Minibinder designs against UPF0235 protein glr3835

The starting design is a helical minibinder of 93 residues that lays its first two helices against UPF0235 protein glr3835 from Gloeobacter violaceus. All structures here are computed rather than measured, as is every verdict on whether a change strengthens, weakens or maintains binding.

Target sequence: MRSPLPPMPDPEAFPPGAVSVDAGGITLTVWAQPRASCSEVVGWQQNAFKVRLAAPPVEGKANAECVALIAAFFGVPRRQVSLVQGQQGRHKKIRIEAPADLLLVALQKLS

Starting design: SLLEDLIYQAIKYLGEADDPEERENIYNMSRNAMRDILKSVSREERREGLELLRELFRKYYGEMSEEQREAIRRFIREIEELIREINEEEDRQ

Predicted starting complex, target first:
């Protein structure tokens, strides 16, 4: 089926450098704040997708919680979300493998 | 509108997915985004969105497999229920 013209959300609607689109999905620049009382998506802050994590700032735990939170936000299986950069820091790049158009629509609900 | 965009994308990807696991993933992504977006629009916009969804399903019906059709029927039923729930919550406030 070919839909004649579903509008693709404009990547420029997001902060500069926060979202990178390719054929297999998106890569999201994430600012992760550990030691929160609960894990939650905050929204856009300082050109990044800010999240709070109910996890200590221990690399394996905070990274796993971050990936889990992002997967839950988009409604995708955890295996389709991976940490590609920033394992040791609070600024991370997270890849989500899913149809980019749907991922971008999901991000725009934060606007 | 963001609601219309989501409806177009959901029909497109549910109607094109041949793999059952990919189709279920698309279903879950679409439902997840729809919940928040439906809460953010008016009751009239919810009604218009449901009409658009049904119109697109009818329009592309012949190009789909029966498995794709069933996924979209399930999606429509879930959106109807979600709209009912949101409208009822608003009526209690």
């Amino acid at each position: 089926m070919r839909s004649p013209l579903p509008p693709m959300p404009d990547p420029e609607a997001f902060p500069p450098g926060a979202v990178s689109v390719d054929a297999g999905g998106i890569t999201l620049t994430v600012w992760a704040q550990p030691r929160a009382s609960c894990s939650e998506v905050v929204g856009w802050q300082q050109n990044a997708f800010k999240v709070r994590l109910a996890a200590p700032p221990v690399e394996g735990k905070a990274n796993a919680e971050c990936v889990a939170l992002i997967a839950a936000f988009f409604g995708v299986p955890r295996r389709q979300v991976s940490l590609v950069q920033g394992q040791q820091g609070r600024h991370k790049k997270i890849r989500i493998e899913a149809p980019a158009d749907l991922l971008l629509v999901a991000l725009q609900k934060l606007s | 509108s963001l609601l219309e965009d989501l409806i177009y994308q959901a029909i497109k990807y549910l109607g094109e997915a041949d793999d059952p696991e990919e189709r279920e993933n698309i279903y879950n992504m679409s439902r997840n985004a729809m919940r928040d977006i439906l809460k953010s629009v008016s009751r009239e916009e919810r009604r218009e969105g449901l009409e658009l969804l049904r119109e697109l399903f009818r329009k592309y019906y012949g190009e789909m497999s029966e498995e794709q059709r069933e996924a979209i029927r399930r999606f429509i039923r879930e959106i109807e229920e979600l709209i009912r729930e949101i409208n009822e919550e608003e009526d209690r406030q």

Binder helix 1 follows the target helix running from Asp101 to Lys109, meeting it with Leu2, Leu6, Gln9, Lys12 and Tyr13. On binder helix 2, Met29 sits in a hydrophobic patch formed by target Val76, Ala98, Leu102 and Leu103, flanked by the binder's polar Asn25 and Asn32. Farther out, salt bridges join binder Glu21 to target Arg79 and binder Asp36 to target Lys109. Binder Tyr8 and Tyr60 rest against the target's N-terminal loop.

1. Y27F+R31F+Y61E changes Tyr27 and Arg31 on binder helix 2 and Tyr61 on helix 3, none of which keeps a lasting contact with the target. In terms of predicted binding, the variant is severely impaired, and the starting design remains the parent sequence. The variant cannot be placed reliably on the target, so contacts do not explain the loss. One possibility is that some of these residues support the binder's own fold.

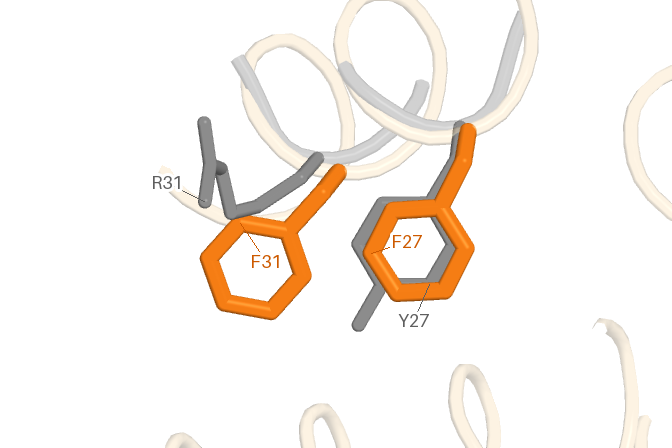
Y27F and R31F, with old side chains in gray and new ones in orange; target residues, blue in the close-ups, are too distant to be drawn here. Here and below, any dashes link polar atoms that lie close in one sampled model; the text follows the consensus of the predictions, so the two can differ.

2. Y13H replaces a helix 1 tyrosine that lies against target Pro99, Asp101 and Leu102 and hydrogen-bonds to the aspartate. Our calculations indicate that Y13H favors complex formation, and it enters the parent sequence. Histidine keeps the same neighbors and the same hydrogen bond, so the contacts alone do not account for the gain. A smaller, more polar ring may be a better match beside the target's carboxylate.

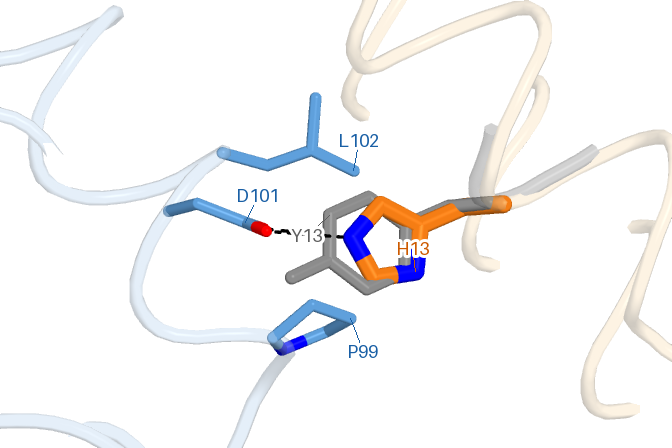
Y13H with target Pro99, Asp101 and Leu102.

3. Q9L+N25M+N28G removes three amide side chains from the binder. Gln9 touches target Asp101 and Leu102, Asn25 meets target Pro77 and hydrogen-bonds to Gln80, and Asn28 grazes target Gly75. The variant is predicted to engage the target far more strongly than the parent sequence does, and all three substitutions are carried forward. Leu9 keeps the glutamine's partners and adds target Pro6, Met25 spreads across target Val76, Pro77, Gln80 and Ala98, and Gly28 stays marginal. Binder Ile11 now reaches target Met1 and binder Asn32 adds a hydrogen bond to the backbone of target Ala72, while binder Lys12 loses its salt bridge to target Asp101. Burial of more nonpolar surface is a likely reason, though this design cannot divide the credit.

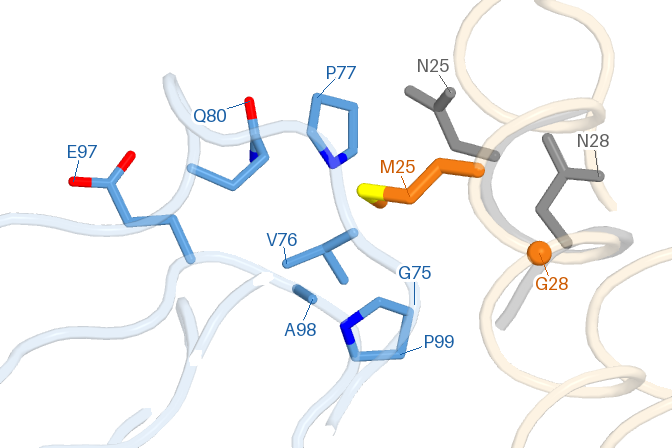
N25M and N28G with target Gly75 to Pro77, Gln80 and Glu97 to Pro99.

4. I11W+E16V+N32L alters binder Ile11, which touches target Met1, Glu16, which only brushes it, and Asn32, which lies on target Gly75 and hydrogen-bonds to the backbone of Ala72 and Phe73. Given these substitutions, the binder is expected to bind much worse, so they are dropped. Trp11 still meets target Met1, Val16 has no stable partner, and Leu32 merely skims the target around Ala72 to Gly75 and Lys109. Leucine's side chain cannot hydrogen-bond to backbone, which is a plausible cause, although the other two substitutions may contribute.

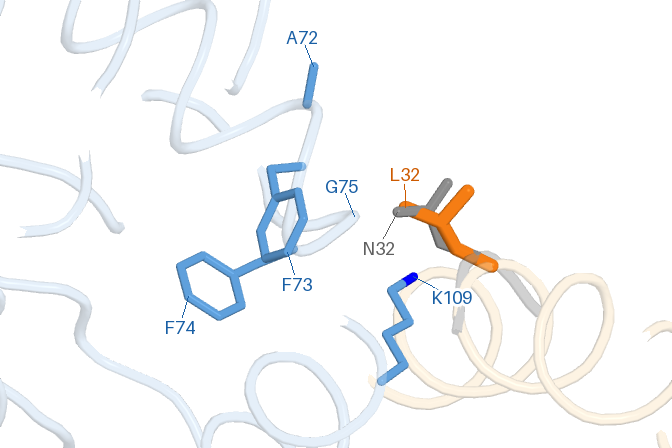
N32L with target Ala72 to Gly75 and Lys109.

5. D5T+H13E+M25F changes binder Asp5, which rests on target Pro6, along with His13, the hydrogen-bond partner of target Asp101, and Met25, which spans target Val76, Pro77, Gln80 and Ala98. Computed binding is heavily impaired, and the parent sequence stands. No dependable arrangement of the complex emerges. Glu13 would bring a negative charge next to target Asp101, and a rigid phenyl ring may not fit where methionine bends, but both explanations are conjecture.

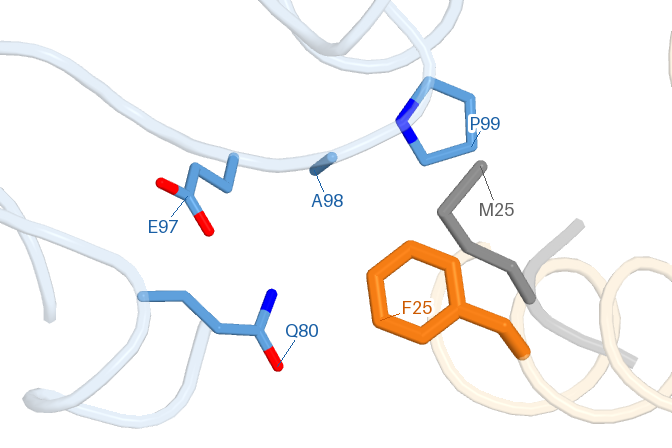
M25F, with the old binder laid onto the new pose, near target Gln80, Glu97, Ala98 and Pro99.

6. M25W+M29L+N32Y changes successive turns of binder helix 2. Met25 covers the area around target Pro77, and Asn32 bonds to the target backbone. Between them, Met29 contacts target Val76, Ala98, Pro99, Leu102 and Leu103 and shares a main-chain hydrogen bond with Gly75. The calculations indicate that the combination strongly disfavors complex formation, and it is not kept. The binding mode is too uncertain to yield contacts. Two large aromatic rings may crowd this face, but no single substitution can be blamed.

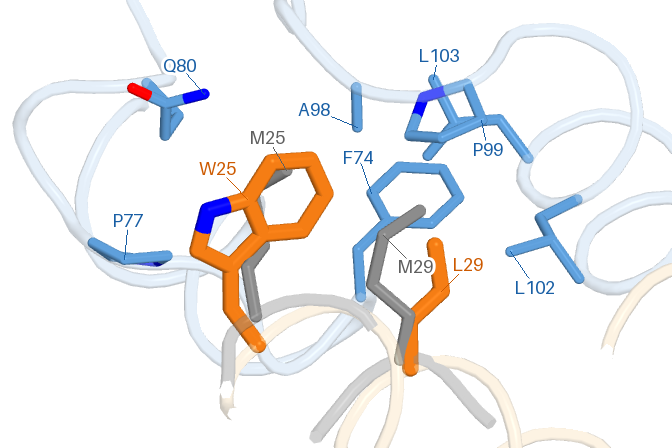
M29L and M25W with target Phe74, Pro77, Gln80, Ala98, Pro99, Leu102 and Leu103.

7. D5L+E16I+M25H replaces two acidic binder residues, Asp5 by target Pro6 and Glu16 at the fringe of target Met1, together with Met25 over target Val76 and Ala98. This variant is modelled to engage the target far less strongly than the parent sequence does, and is set aside. It has no well-defined position on the target. Histidine, being more polar and less flexible than methionine, may cover the nonpolar surface poorly, though the loss of the two charges could also matter.

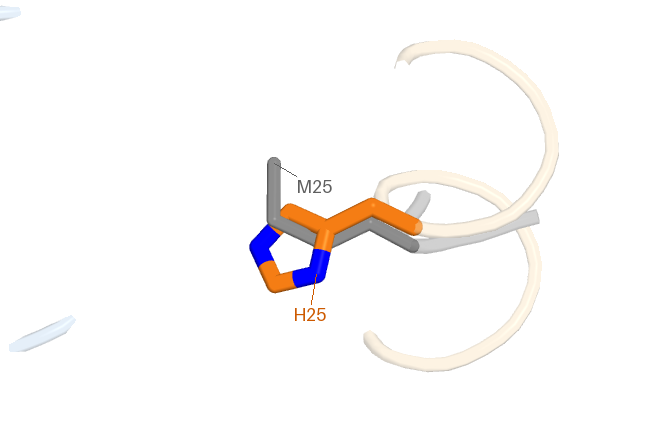
M25H, with the old binder laid onto the new pose and no target residue near enough to be drawn.

8. H13R+E21A+N32E changes three polar links: binder His13 to target Asp101, binder Glu21 to target Arg79, and binder Asn32 to the backbone of target Ala72 and Phe73. With these substitutions the binder is expected to bind worse, and the parent sequence is retained. Arg13 forms a salt bridge with target Asp101, but Ala21 no longer reaches the target, and Glu32 lies on target Gly75 without the backbone bonds. Unlike asparagine, a charged glutamate has no side-chain hydrogen to donate to a carbonyl. The new salt bridge probably fails to offset these losses.

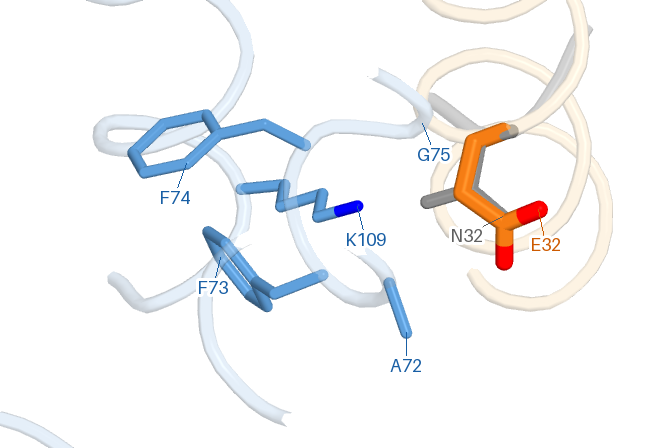
N32E with target Ala72 to Gly75 and Lys109.

9. D5W+E16V+M29W replaces binder Asp5 and Glu16, both beside the target's N-terminal loop, and Met29, which fills the patch around target Val76 and Leu103. Predicted binding is greatly impaired, and the design goes no further. The model gives no trustworthy placement. Tryptophan may be too bulky for the middle of the interface at position 29, but its effect is not separated from the others.

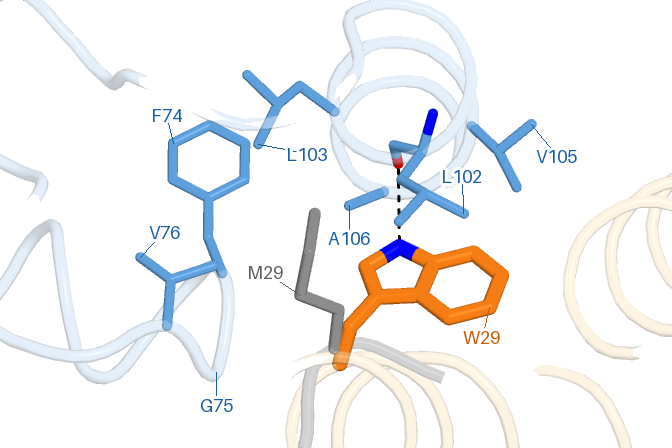
M29W with target Phe74 to Val76, Leu102, Leu103, Val105 and Ala106.

10. D5T alone changes the helix 1 aspartate that rests on target Pro6. Our calculations indicate that it is roughly neutral toward complex formation, so the parent sequence keeps Asp5. Thr5 touches target Pro9 instead, while binder Leu9 loses target Pro6 and Leu102 and binder Ile11 loses target Met1. This edge of the interface seems able to rearrange at little cost. The result also suggests that the loss in design 5 comes mainly from H13E, M25F or both.

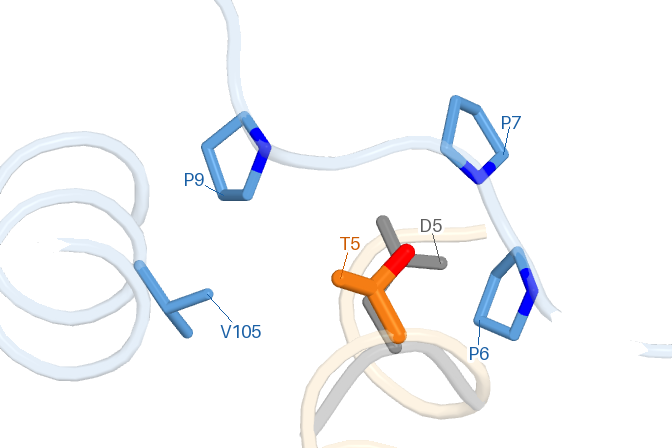
D5T with target Pro6, Pro7, Pro9 and Val105.

11. M25N restores the original asparagine in place of the methionine lying across target Val76, Pro77, Gln80 and Ala98. The variant is predicted to engage the target less strongly than the parent sequence does, and Met25 stays. Asn25 touches target Pro77 and recovers the hydrogen bond to Gln80, but gives up Val76 and Ala98. Binder Met29 also loses target Pro99, and binder Asn32 its bond to target Ala72. This reversal supports a share for Met25 in the gain of design 3, probably because nonpolar coverage is worth more here than the hydrogen bond.

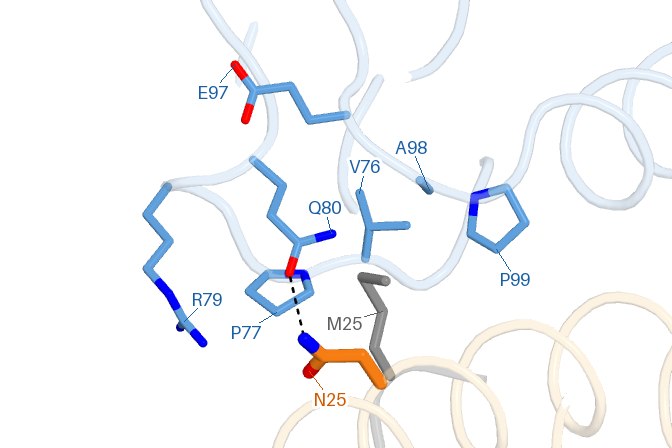
M25N with target Val76, Pro77, Arg79, Gln80 and Glu97 to Pro99.

12. K12I replaces a helix 1 lysine that has only glancing contact with target Met1 and Asp101. If the binder is given K12I, it is expected to bind about as well as before, and the substitution is not adopted. Ile12 meets target Leu5 and binder Glu16 gains a salt bridge to target Arg2, while binder Leu2, Ile11 and His13 each lose some packing. These shifts may simply cancel.

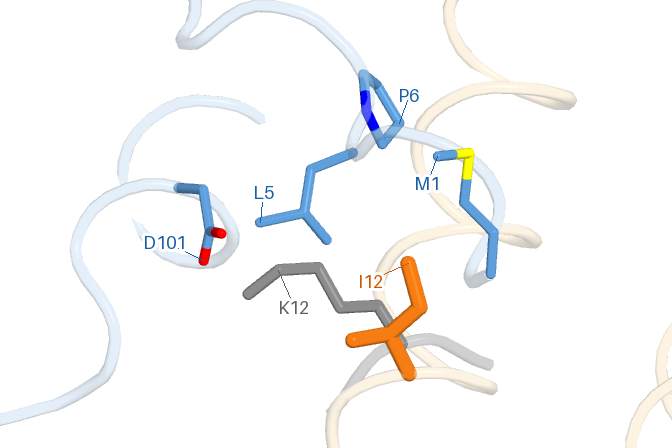
K12I with target Met1, Leu5, Pro6 and Asp101.

13. M29L+S40M+E44R changes binder Met29, seated in the target's hydrophobic patch, plus Ser40 on helix 2 and Glu44 on helix 3, neither of which holds a contact with the target. Predicted binding is improved, and this design becomes the parent sequence. Leu29 sits against target Phe74, Val76, Leu102 and Leu103, and binder Met25 and Ile26 take over target Pro99. Met40 lies along target Lys109, Arg44 finds no steady partner, and binder Asn32 loses its bond to target Ala72. The gain may come from a snugger center, the added contact at position 40, or both. Leucine is evidently tolerated at 29, which points to the aromatic substitutions in design 6.

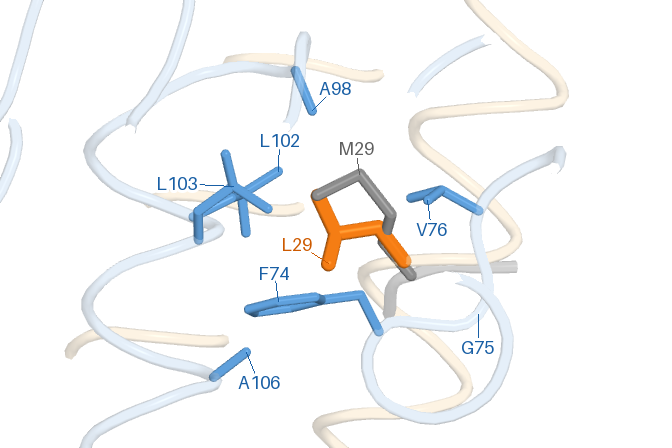
M29L with target Phe74 to Val76, Ala98, Leu102, Leu103 and Ala106.

14. Y8A trims a helix 1 tyrosine that makes no persistent target contact in the parent sequence. The calculations indicate that it is about neutral toward complex formation, and Tyr8 is kept. Binder Ala8 and Asp5 touch target Pro6, and binder Ile37 reaches target Lys109. The aromatic ring appears dispensable here.

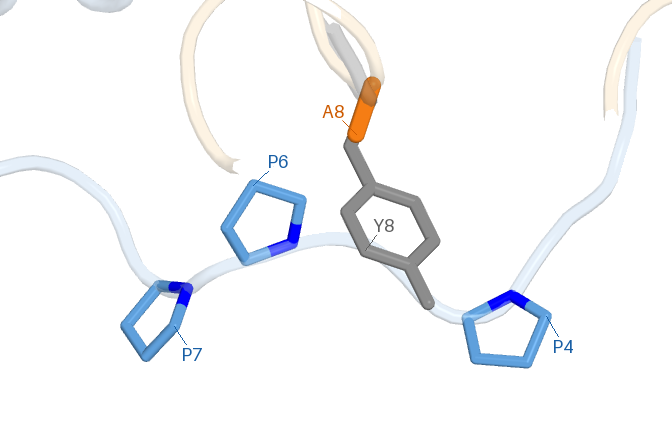
Y8A with target Pro4, Pro6 and Pro7.

The best design overall is design 13, which carries Q9L+Y13H+N25M+N28G+M29L+S40M+E44R. It is predicted to bind far better than the starting design, and its interface is modelled with confidence.

Final design: SLLEDLIYLAIKHLGEADDPEEREMIYGLSRNAMRDILKMVSRRERREGLELLRELFRKYYGEMSEEQREAIRRFIREIEELIREINEEEDRQ

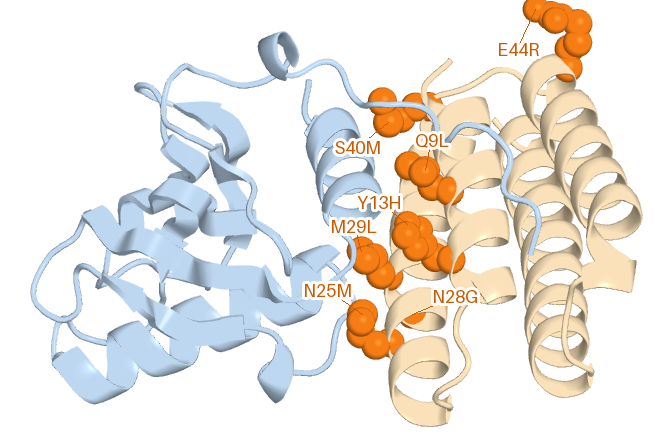
The final complex, with the target in pale blue, the binder in pale orange and the side chains that differ from the start as orange spheres.

The predictions favor a binder that covers the target's hydrophobic patch with medium-sized, nonaromatic side chains: methionine at 25 over target Val76, Pro77, Ala98 and Pro99, and leucine at 29 against target Phe74, Val76, Leu102 and Leu103. Binder leucines at 2, 6 and 9 and methionine at 40 extend the packing along the target helix, though none is tested alone. Around this core, the favored design has histidine at 13 for target Asp101, asparagine at 32 for the backbone of target Phe73, and acidic residues at 21 and 36 for target Arg79 and Lys109. His13 and Met25 have the most direct support, each from a single substitution.

The predictions argue against asparagine at 25. On the weaker evidence of combined substitutions, they also disfavor rings at 25, 29 or 32, loss of the backbone hydrogen bonding at 32 or the salt bridge at 21, and an acid at 13. Positions 27, 31 and 61 call for care even though they lie off the interface. The single substitutions at 5, 8 and 12, near the target's N-terminal loop, make little difference to predicted binding.